Designing a minibinder against TsaE

How can a small protein cover greasy side chains, satisfy a strand's backbone hydrogen bonds and accommodate charges of both signs, all on one surface? That is the problem posed by this site on TsaE, a tRNA threonylcarbamoyladenosine biosynthesis protein from Bacillota. Every structure and binding effect here is a computational prediction, with no experimental measurement behind it.

Target sequence: METVLLENMREQDTEALGRNLAAALFDGAFLALYGGLGAGKTAFARALAEGLGISGVVSPTFTILREYEGRLPFAHFDAYRLNSARELYDIGFEDSLARGGVIVMEWCENVTEALPAGRLDIRITGDGDAPRAIALTARGARHKALLEAIR

Starting binder, 92 residues: QSRRLYERGALQEMIVNGRRLYLDIRPFKRPSEEEKEKHKEELKELFADYTVEDLERVIEILREAIEEASPEQREALETLLELVEEILEEMQ

Modelled complex:
């Protein structure tokens, strides 16, 4: 398990991080995003998807899952309104894992028991107009390689 | 593939062009006029890359869901349908 801490991240830096990670994404990558409302999670997910050739990623409060097709299949989950891992499974999360491609999940705090052991945790801290701190923690060999690729 | 969607009563699955979209419909149950306008703007953003044909498919799905809905679900789905119909009308 390895953690990289990035400090003084403005929105353009967060977007660049998303694009850089996208270049190293692989079939089976899982990115778990943590951070408060307005921290920049959706902006990161959008930049990541743009690196896969996908535009139009948004996360209205009523959207739970949207699938896209790019260089890899891409699934964007937002667990904000979910109360448990059970509810995540009820919308076919296991099918999404089995499908392959890339999964990016926002608000993972609500569904921590369901997260795959092999993953990249991305914690964005900060609010308002202040720069963000972003901590990336890789779990498992494939995601460690993903993290090393952006160094 | 809509596993347990109707058992939950709060989720609506839509499959358009082979891609899944899951929505929580509870915000559409009796919203204020201010909330309806906010939801409409959010739906416009969500559907920004949808064609007229794609939105017609969404409307068809919602109409089918309304036919099978409980009274509680129907209120939310009818509001959602109204907003999508308004968005489609504005595209034409």
């Amino acid at each position: 398990m390895e953690t990289v801490l990035l400090e003084n991240m403005r929105e353009q830096d967060t977007e660049a991080l998303g694009r850089n990670l996208a270049a190293a994404l692989f079939d089976g990558a899982f990115l778990a995003l943590y951070g408060g409302l307005g921290a920049g999670k959706t902006a990161f997910a959008r930049a990541l998807a743009e690196g896969l050739g996908i535009s139009g990623v948004v996360s209205p409060t009523f959207t739970i899952l949207r699938e896209y097709e790019g260089r890899l299949p891409f699934a964007h989950f937002d667990a904000y309104r979910l109360n448990s891992a059970r509810e995540l499974y009820d919308i076919g999360f296991e099918d999404s894992l089995a499908r392959g491609g890339v999964i990016v999940m926002e608000w993972c705090e609500n569904v921590t028991e369901a997260l795959p052991a092999g993953r990249l945790d991305i914690r964005i801290t900060g609010d308002g107009d202040a720069p963000r701190a972003i901590a990336l923690t890789a779990r498992g060999a494939r995601h460690k390689a993903l993290l090393e690729a952006i160094r | 593939q809509s596993r347990r969607l109707y058992e939950r009563g709060a989720l609506q699955e839509m499959i358009v062009n082979g891609r899944r979209l899951y929505l929580d419909i509870r915000p559409f149950k009796r919203p204020s006029e201010e909330e309806k306008e906010k939801h409409k703007e959010e739906l416009k953003e969500l559907f920004a890359d949808y064609t007229v044909e794609d939105l017609e498919r969404v409307i068809e799905i919602l109409r089918e869901a309304i036919e099978e809905a409980s009274p509680e679900q129907r209120e939310a789905l009818e509001t959602l349908l109204e907003l999508v119909e308004e968005i489609l009308e504005e595209m034409q």

The binder lays its second strand along target residues Ile64 to Glu67, while a binder helix covers target Val58, Pro60 and Phe62. Mutations are always in the binder, and each variant is compared with the parent sequence, the best design up to that point.

1. Arg8Gln alters a loop residue salt-bridged to target Glu87 and Asp90, and Leu21Val shortens a strand residue resting on target Arg66. Compared with the parent sequence, this variant shows a large predicted loss of affinity. No reliable binding arrangement emerges. Removing the charge or shortening the leucine could each be responsible.

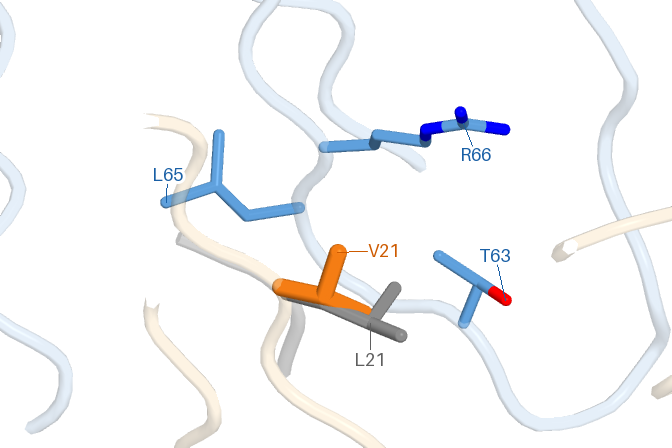
Leu21Val near target Thr63, Leu65 and Arg66; close-ups show the old side chain in gray, the new in orange and target residues in blue. Only one of the repeated predictions is pictured each time, with dashes for its possible hydrogen bonds; a bond that most other predictions lack is treated as absent in the text.

2. Leu21Ile reshapes the side chain against target Arg66, and Leu46Phe enlarges a helix residue with a backbone hydrogen bond to that arginine. The pair is predicted to be strongly affinity-reducing. Again the complex cannot be modelled with confidence. Both residues remain hydrophobic, so shape may be the difficulty.

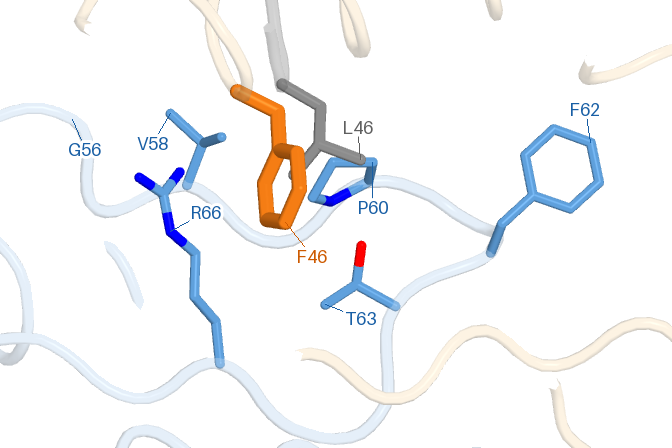
Leu46Phe near target Val58, Pro60, Phe62 and Arg66.

3. Arg19Lys changes a strand residue lying on target Glu67, Tyr68 and Glu69. Tyr22Ile changes one that pairs with the backbone of target Ile64 and Leu65 and contacts Leu65 and Ile91. With both, affinity is expected to rise greatly, and this becomes the parent sequence. Lys19 keeps Glu67 and Tyr68, while Ile22 preserves the pairing and trades Ile91 for Ile64. Binder Arg20 gains a hydrogen bond to the target's Ile91 backbone. Isoleucine favors strands and may fit this aliphatic patch better, though lysine could share the credit.

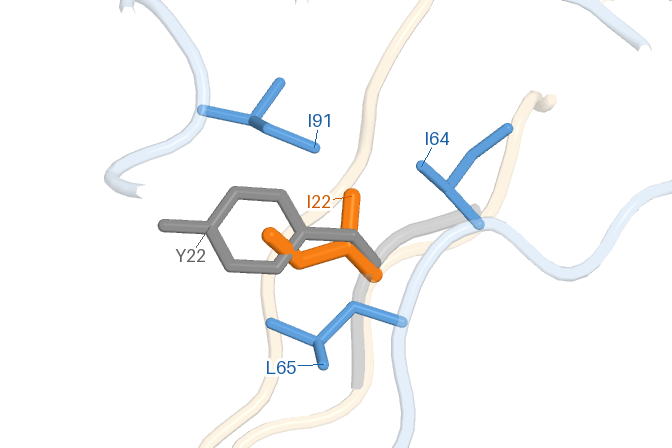
Tyr22Ile beside target Ile64, Leu65 and Ile91.

4. Pro27Leu replaces a loop residue grazing target Phe62 and Arg81, and Leu46Lys replaces the leucine against target Pro60. The computed effect on binding is unfavorable. Leu27 now rests on Phe62 and Arg81, and Lys46 exchanges Pro60 packing for hydrogen bonds to target Ser59, Thr61 and Thr63. These may not repay the cost of taking a charge out of water, or of losing proline's rigidity.

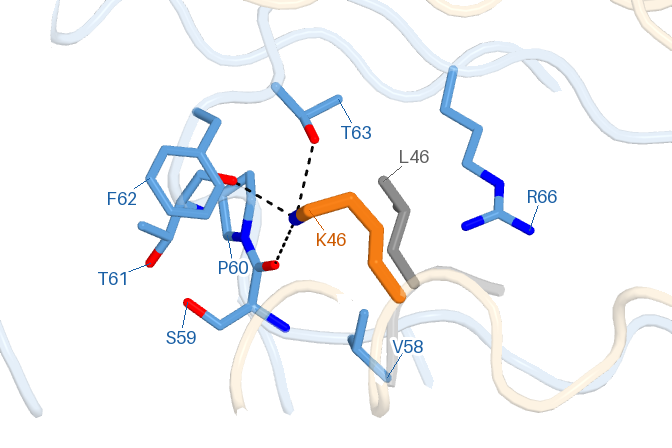
Leu46Lys among target Val58 to Thr63 and Arg66.

5. Leu11Ile alters a first-strand residue that only brushes target Ile64 and Ile91, and Phe28Val shrinks a loop residue lying on target Phe62. The modelled interaction is much weaker than the parent's. Ile11 settles on Ile91 and binder Glu42 gains a hydrogen bond to target Thr61, but Val28 makes no lasting contact. Losing the aromatic partner of Phe62 is a plausible cause.

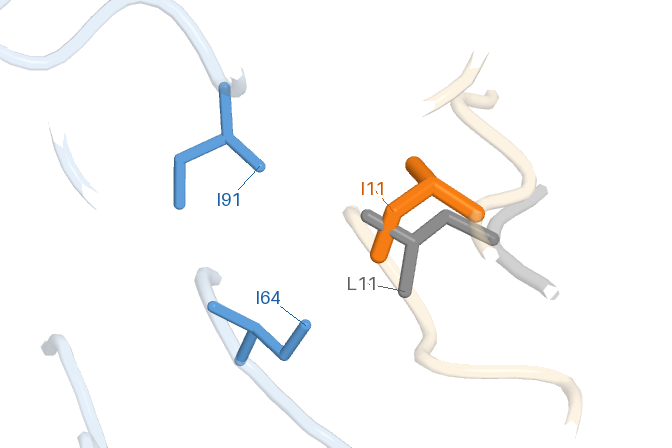
Leu11Ile beside target Ile64 and Ile91.

6. Lys19Glu reverses a charge beside target Glu67 and Tyr68, and Leu46Met replaces the leucine on target Pro60. Relative to the parent, predicted affinity drops. Glu19 adds a hydrogen bond to the target's Glu69 backbone, and Met46 shifts onto target Val58 and Phe62. Binder Asp49 swaps its salt bridge with target Arg66 for a hydrogen bond to Ser55, and binder Arg20 loses its bond to Ile91. Placing an acid beside two target glutamates may also cost something.

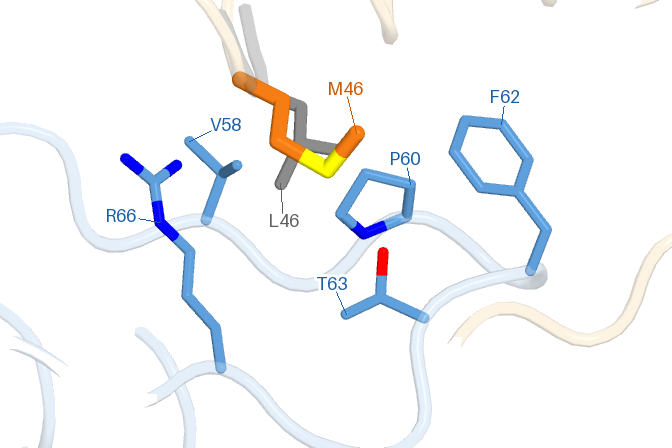
Leu46Met near target Val58, Pro60, Phe62 and Arg66.

7. Ile22Tyr restores the ring where isoleucine contacts target Ile64 and Leu65, and Glu42Lys reverses a helix charge over target Pro60 and Phe62. The prediction classes this variant as affinity-reducing. Lys42 keeps both contacts, while Tyr22 leaves Ile64 for Ile91. Binder Arg20 gives up its Ile91 bond and bridges to target Asp95. The ring may fit less well, although the charge reversal clouds the comparison.

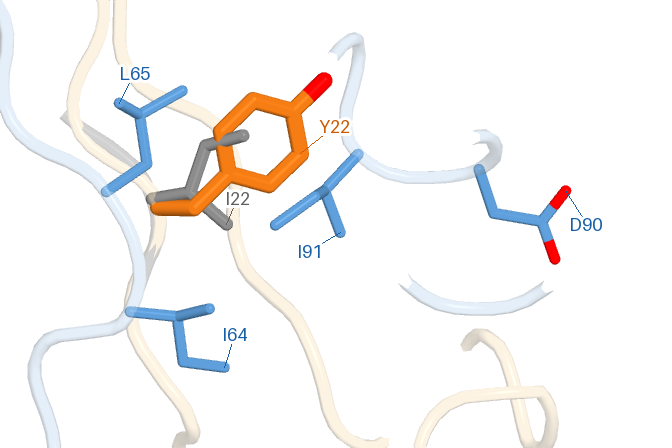
Ile22Tyr near target Ile64, Leu65, Asp90 and Ile91.

8. Leu21Asn makes the residue on target Arg66 polar, and Arg26Met removes a positive loop charge close to target Arg81. Should the binder carry both, its affinity is expected to fall sharply. No dependable complex is obtained, despite the removal of a likely repulsion. All three replacements of Leu21 share this outcome, suggesting that leucine's shape and greasiness matter, though none was tested alone.

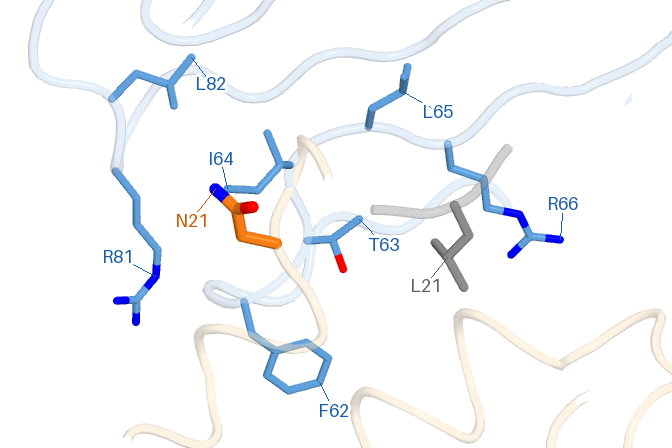
Leu21Asn, laid onto the earlier design's pose, near target Phe62 to Arg66, Arg81 and Leu82.

9. Ser2Ile changes a loop residue with no persistent target contact, and Ile22Tyr again replaces the side chain on target Ile64 and Leu65. The computed verdict is strongly unfavorable. Ile2 reaches target Asp90, Tyr22 moves from Ile64 to Ile91, and binder Arg20 loses its Ile91 bond. A greasy group against a carboxylate probably offers little compensation.

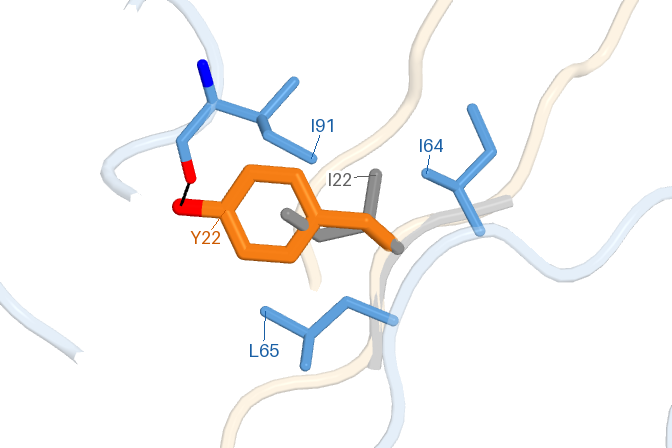
Ile22Tyr beside target Ile64, Leu65 and Ile91.

10. Ile22Trp puts a larger ring at the target's Ile64 and Leu65 patch, and His39Glu changes a helix residue at the fringe of target Phe62. The predicted interaction is far weaker than the parent's. Trp22 hydrogen-bonds to the target's Ile91 backbone, Glu39 to target Thr61, and binder Arg26 bridges to target Glu87. However, binder Lys19 leaves target Glu67 and Tyr68, and binder Arg20 loses a hydrogen bond to Glu67. The new contacts seem to come at that strand end's expense.

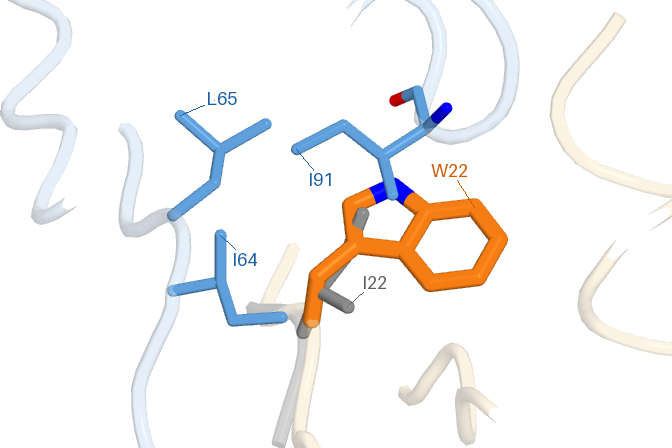
Ile22Trp beside target Ile64, Leu65 and Ile91.

11. Ile22Phe places a plain ring where isoleucine meets target Ile64 and Leu65, and Pro27Val replaces the proline skimming target Phe62 and Arg81. Against the parent, the variant loses predicted affinity. Val27 contacts Phe62, while Phe22 behaves like tyrosine, leaving Ile64 for Ile91 as binder Arg20 loses its Ile91 bond. This suggests that the ring, more than tyrosine's hydroxyl, causes the shift.

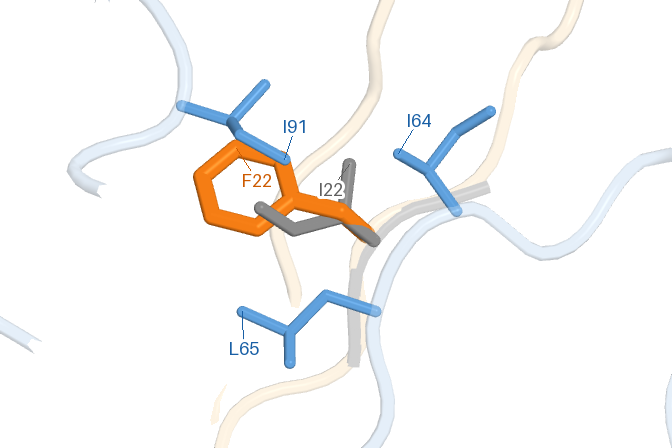
Ile22Phe beside target Ile64, Leu65 and Ile91.

12. Ile22Tyr, at target Ile64 and Leu65, comes with Leu23Ile, whose leucine lies on target Phe62 and Thr63. The combination is computed to reduce affinity. Ile23 loses Thr63, Tyr22 loses Ile64 packing, and binder Arg20 again turns from Ile91 to target Asp95. Every aromatic substitution for Ile22 has accompanied a setback, which argues for isoleucine even though a second mutation is always present.

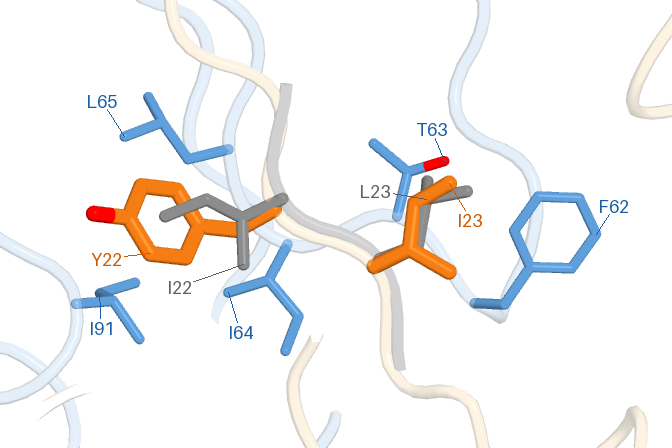
Ile22Tyr and Leu23Ile near target Phe62 to Leu65 and Ile91.

13. Gly18His adds a side chain to a loop just reaching target Glu67, and Glu42Gln neutralizes the residue over target Pro60 and Phe62. With these, affinity is expected to fall steeply. The binder finds no well-defined position, so contacts offer no explanation. Glycine may allow a bend before the strand that histidine resists.

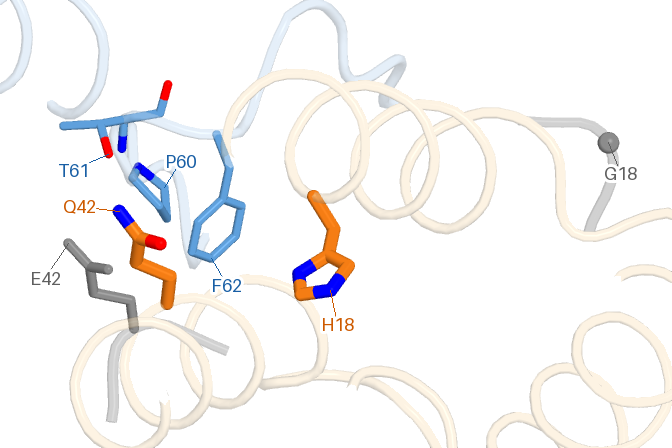
Glu42Gln and Gly18His, laid onto the earlier design's pose, with target Pro60, Thr61 and Phe62.

14. Leu5Tyr changes a loop residue without a stable target contact. Arg20Asp changes a strand residue that pairs with target Glu67, rests on Leu65 and hydrogen-bonds to the Ile91 backbone. The predicted effect is highly unfavorable, and no credible complex forms. Aspartate is the likelier culprit, being short, poor in strands and of the same charge as Glu67.

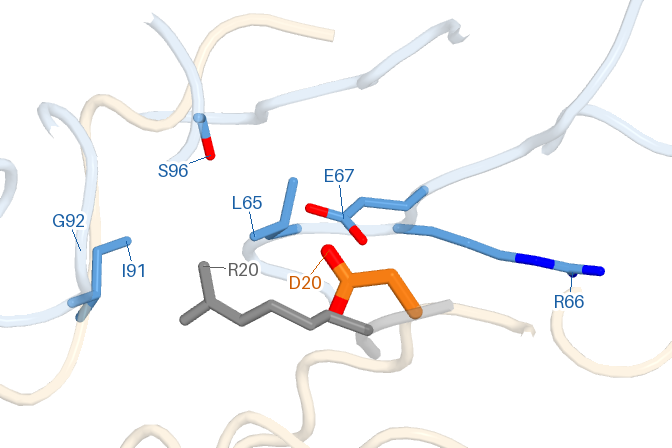
Arg20Asp, laid onto the earlier design's pose, near target Leu65, Glu67, Ile91 and Ser96.

15. Leu11Ile revisits the light contact with target Ile64 and Ile91, and Glu37Arg reverses a helix charge with no regular target partner. The modelled interaction is stronger than the parent's, and this becomes the new parent sequence. Ile11 packs against Ile91, a plausible source of the gain, although Arg37, still making no contact, could help indirectly. Binder Arg20 loses its Ile91 bond, so that bond appears dispensable. The result also points to Phe28Val as the liability in variant 5.

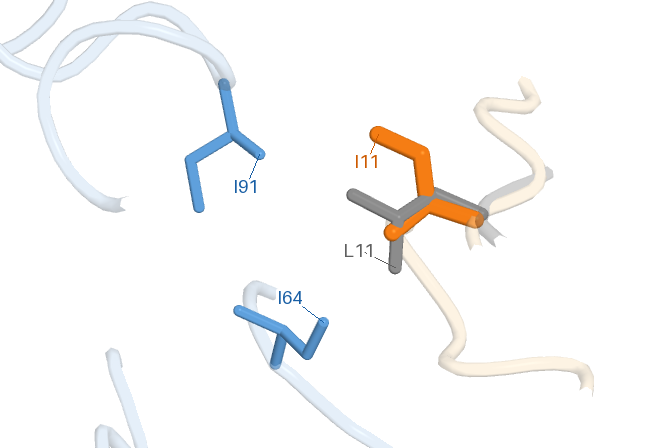
Leu11Ile beside target Ile64 and Ile91.

16. Tyr6Leu replaces a loop residue resting on target Asp90, and Glu42Tyr replaces the glutamate over target Pro60 and Phe62. Predicted affinity is lower than the parent's. Leu6 hardly reaches Asp90, and Tyr42 finds no new partner. The thinner Asp90 contact may matter, as may the charge removed by every substitution tried at binder position 42.

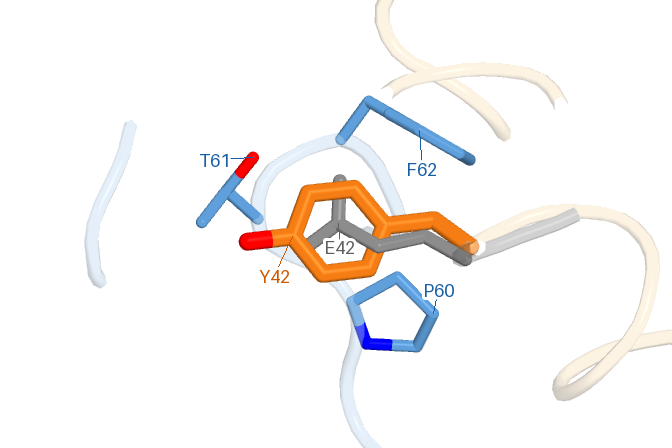
Glu42Tyr beside target Pro60, Thr61 and Phe62.

17. Arg4Asn changes a loop residue touching target Asp90 and the like-charged Arg86, and Leu43Trp enlarges a helix residue on target Phe62. The pair is predicted to be strongly affinity-reducing. Asn4 keeps only Asp90, while Trp43 spreads across target Pro60 to Thr63. As in variant 10, binder Arg26 bridges to target Glu87 and binder Lys19 leaves Glu67 and Tyr68. Binder Arg20 also slips off target Leu65. The extra bulk may tilt the binder away from that end of the strand.

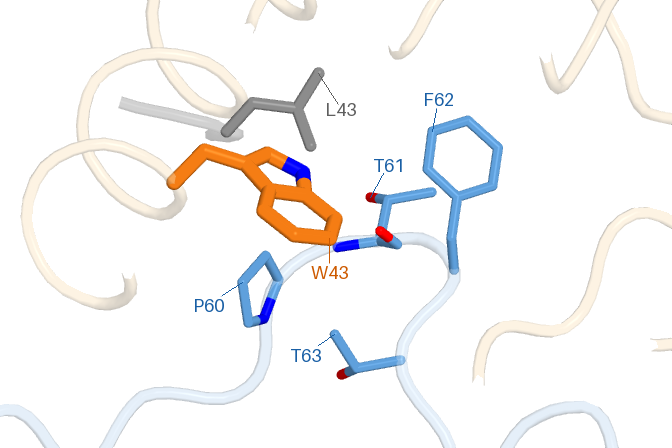
Leu43Trp beside target Pro60, Thr61, Phe62 and Thr63.

The best design overall is variant 15, carrying Leu11Ile, Arg19Lys, Tyr22Ile and Glu37Arg. Its interface is modelled with confidence, and it is predicted to bind far better than the starting binder.

Final sequence: QSRRLYERGAIQEMIVNGKRLILDIRPFKRPSEEEKRKHKEELKELFADYTVEDLERVIEILREAIEEASPEQREALETLLELVEEILEEMQ

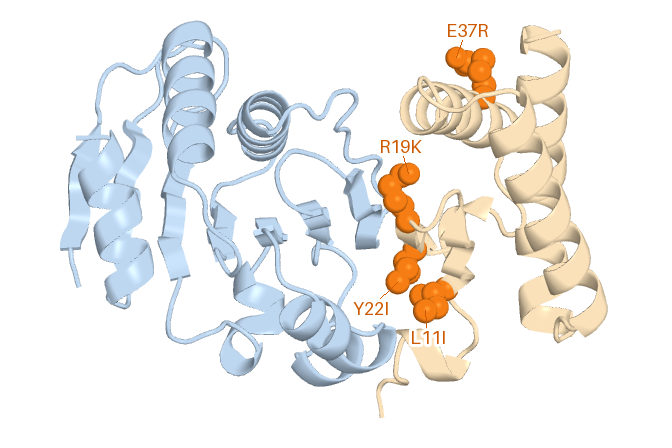
The whole final complex, with the target in pale blue, the binder in pale orange and side chains that differ from the start as orange spheres.

For this target, the predictions favor a binder strand, residues 20 to 24, paired with the backbone from target Phe62 to Glu67. Along that strand they favor positive Lys19 and Arg20 near the target's glutamates, Leu21 against target Arg66, and Ile22 on target Ile64 and Leu65, with binder Ile11 covering target Ile91. Binder Phe28, Glu42, Leu43 and Leu46 supply the packing around target Pro60 and Phe62. Salt bridges from binder Asp24 to target Arg81 and binder Asp49 to target Arg66 are retained, though neither acid was mutated.

The predictions disfavor acids at binder positions 19 and 20, rings at 22, a small residue at 28, extra bulk at 43, and the replacements tried for Leu21, Glu42 and Leu46. Because mutations always come in pairs, each preference is an inference. Added contacts elsewhere bring no predicted benefit in the variants where the strand loosens its hold near target Glu67.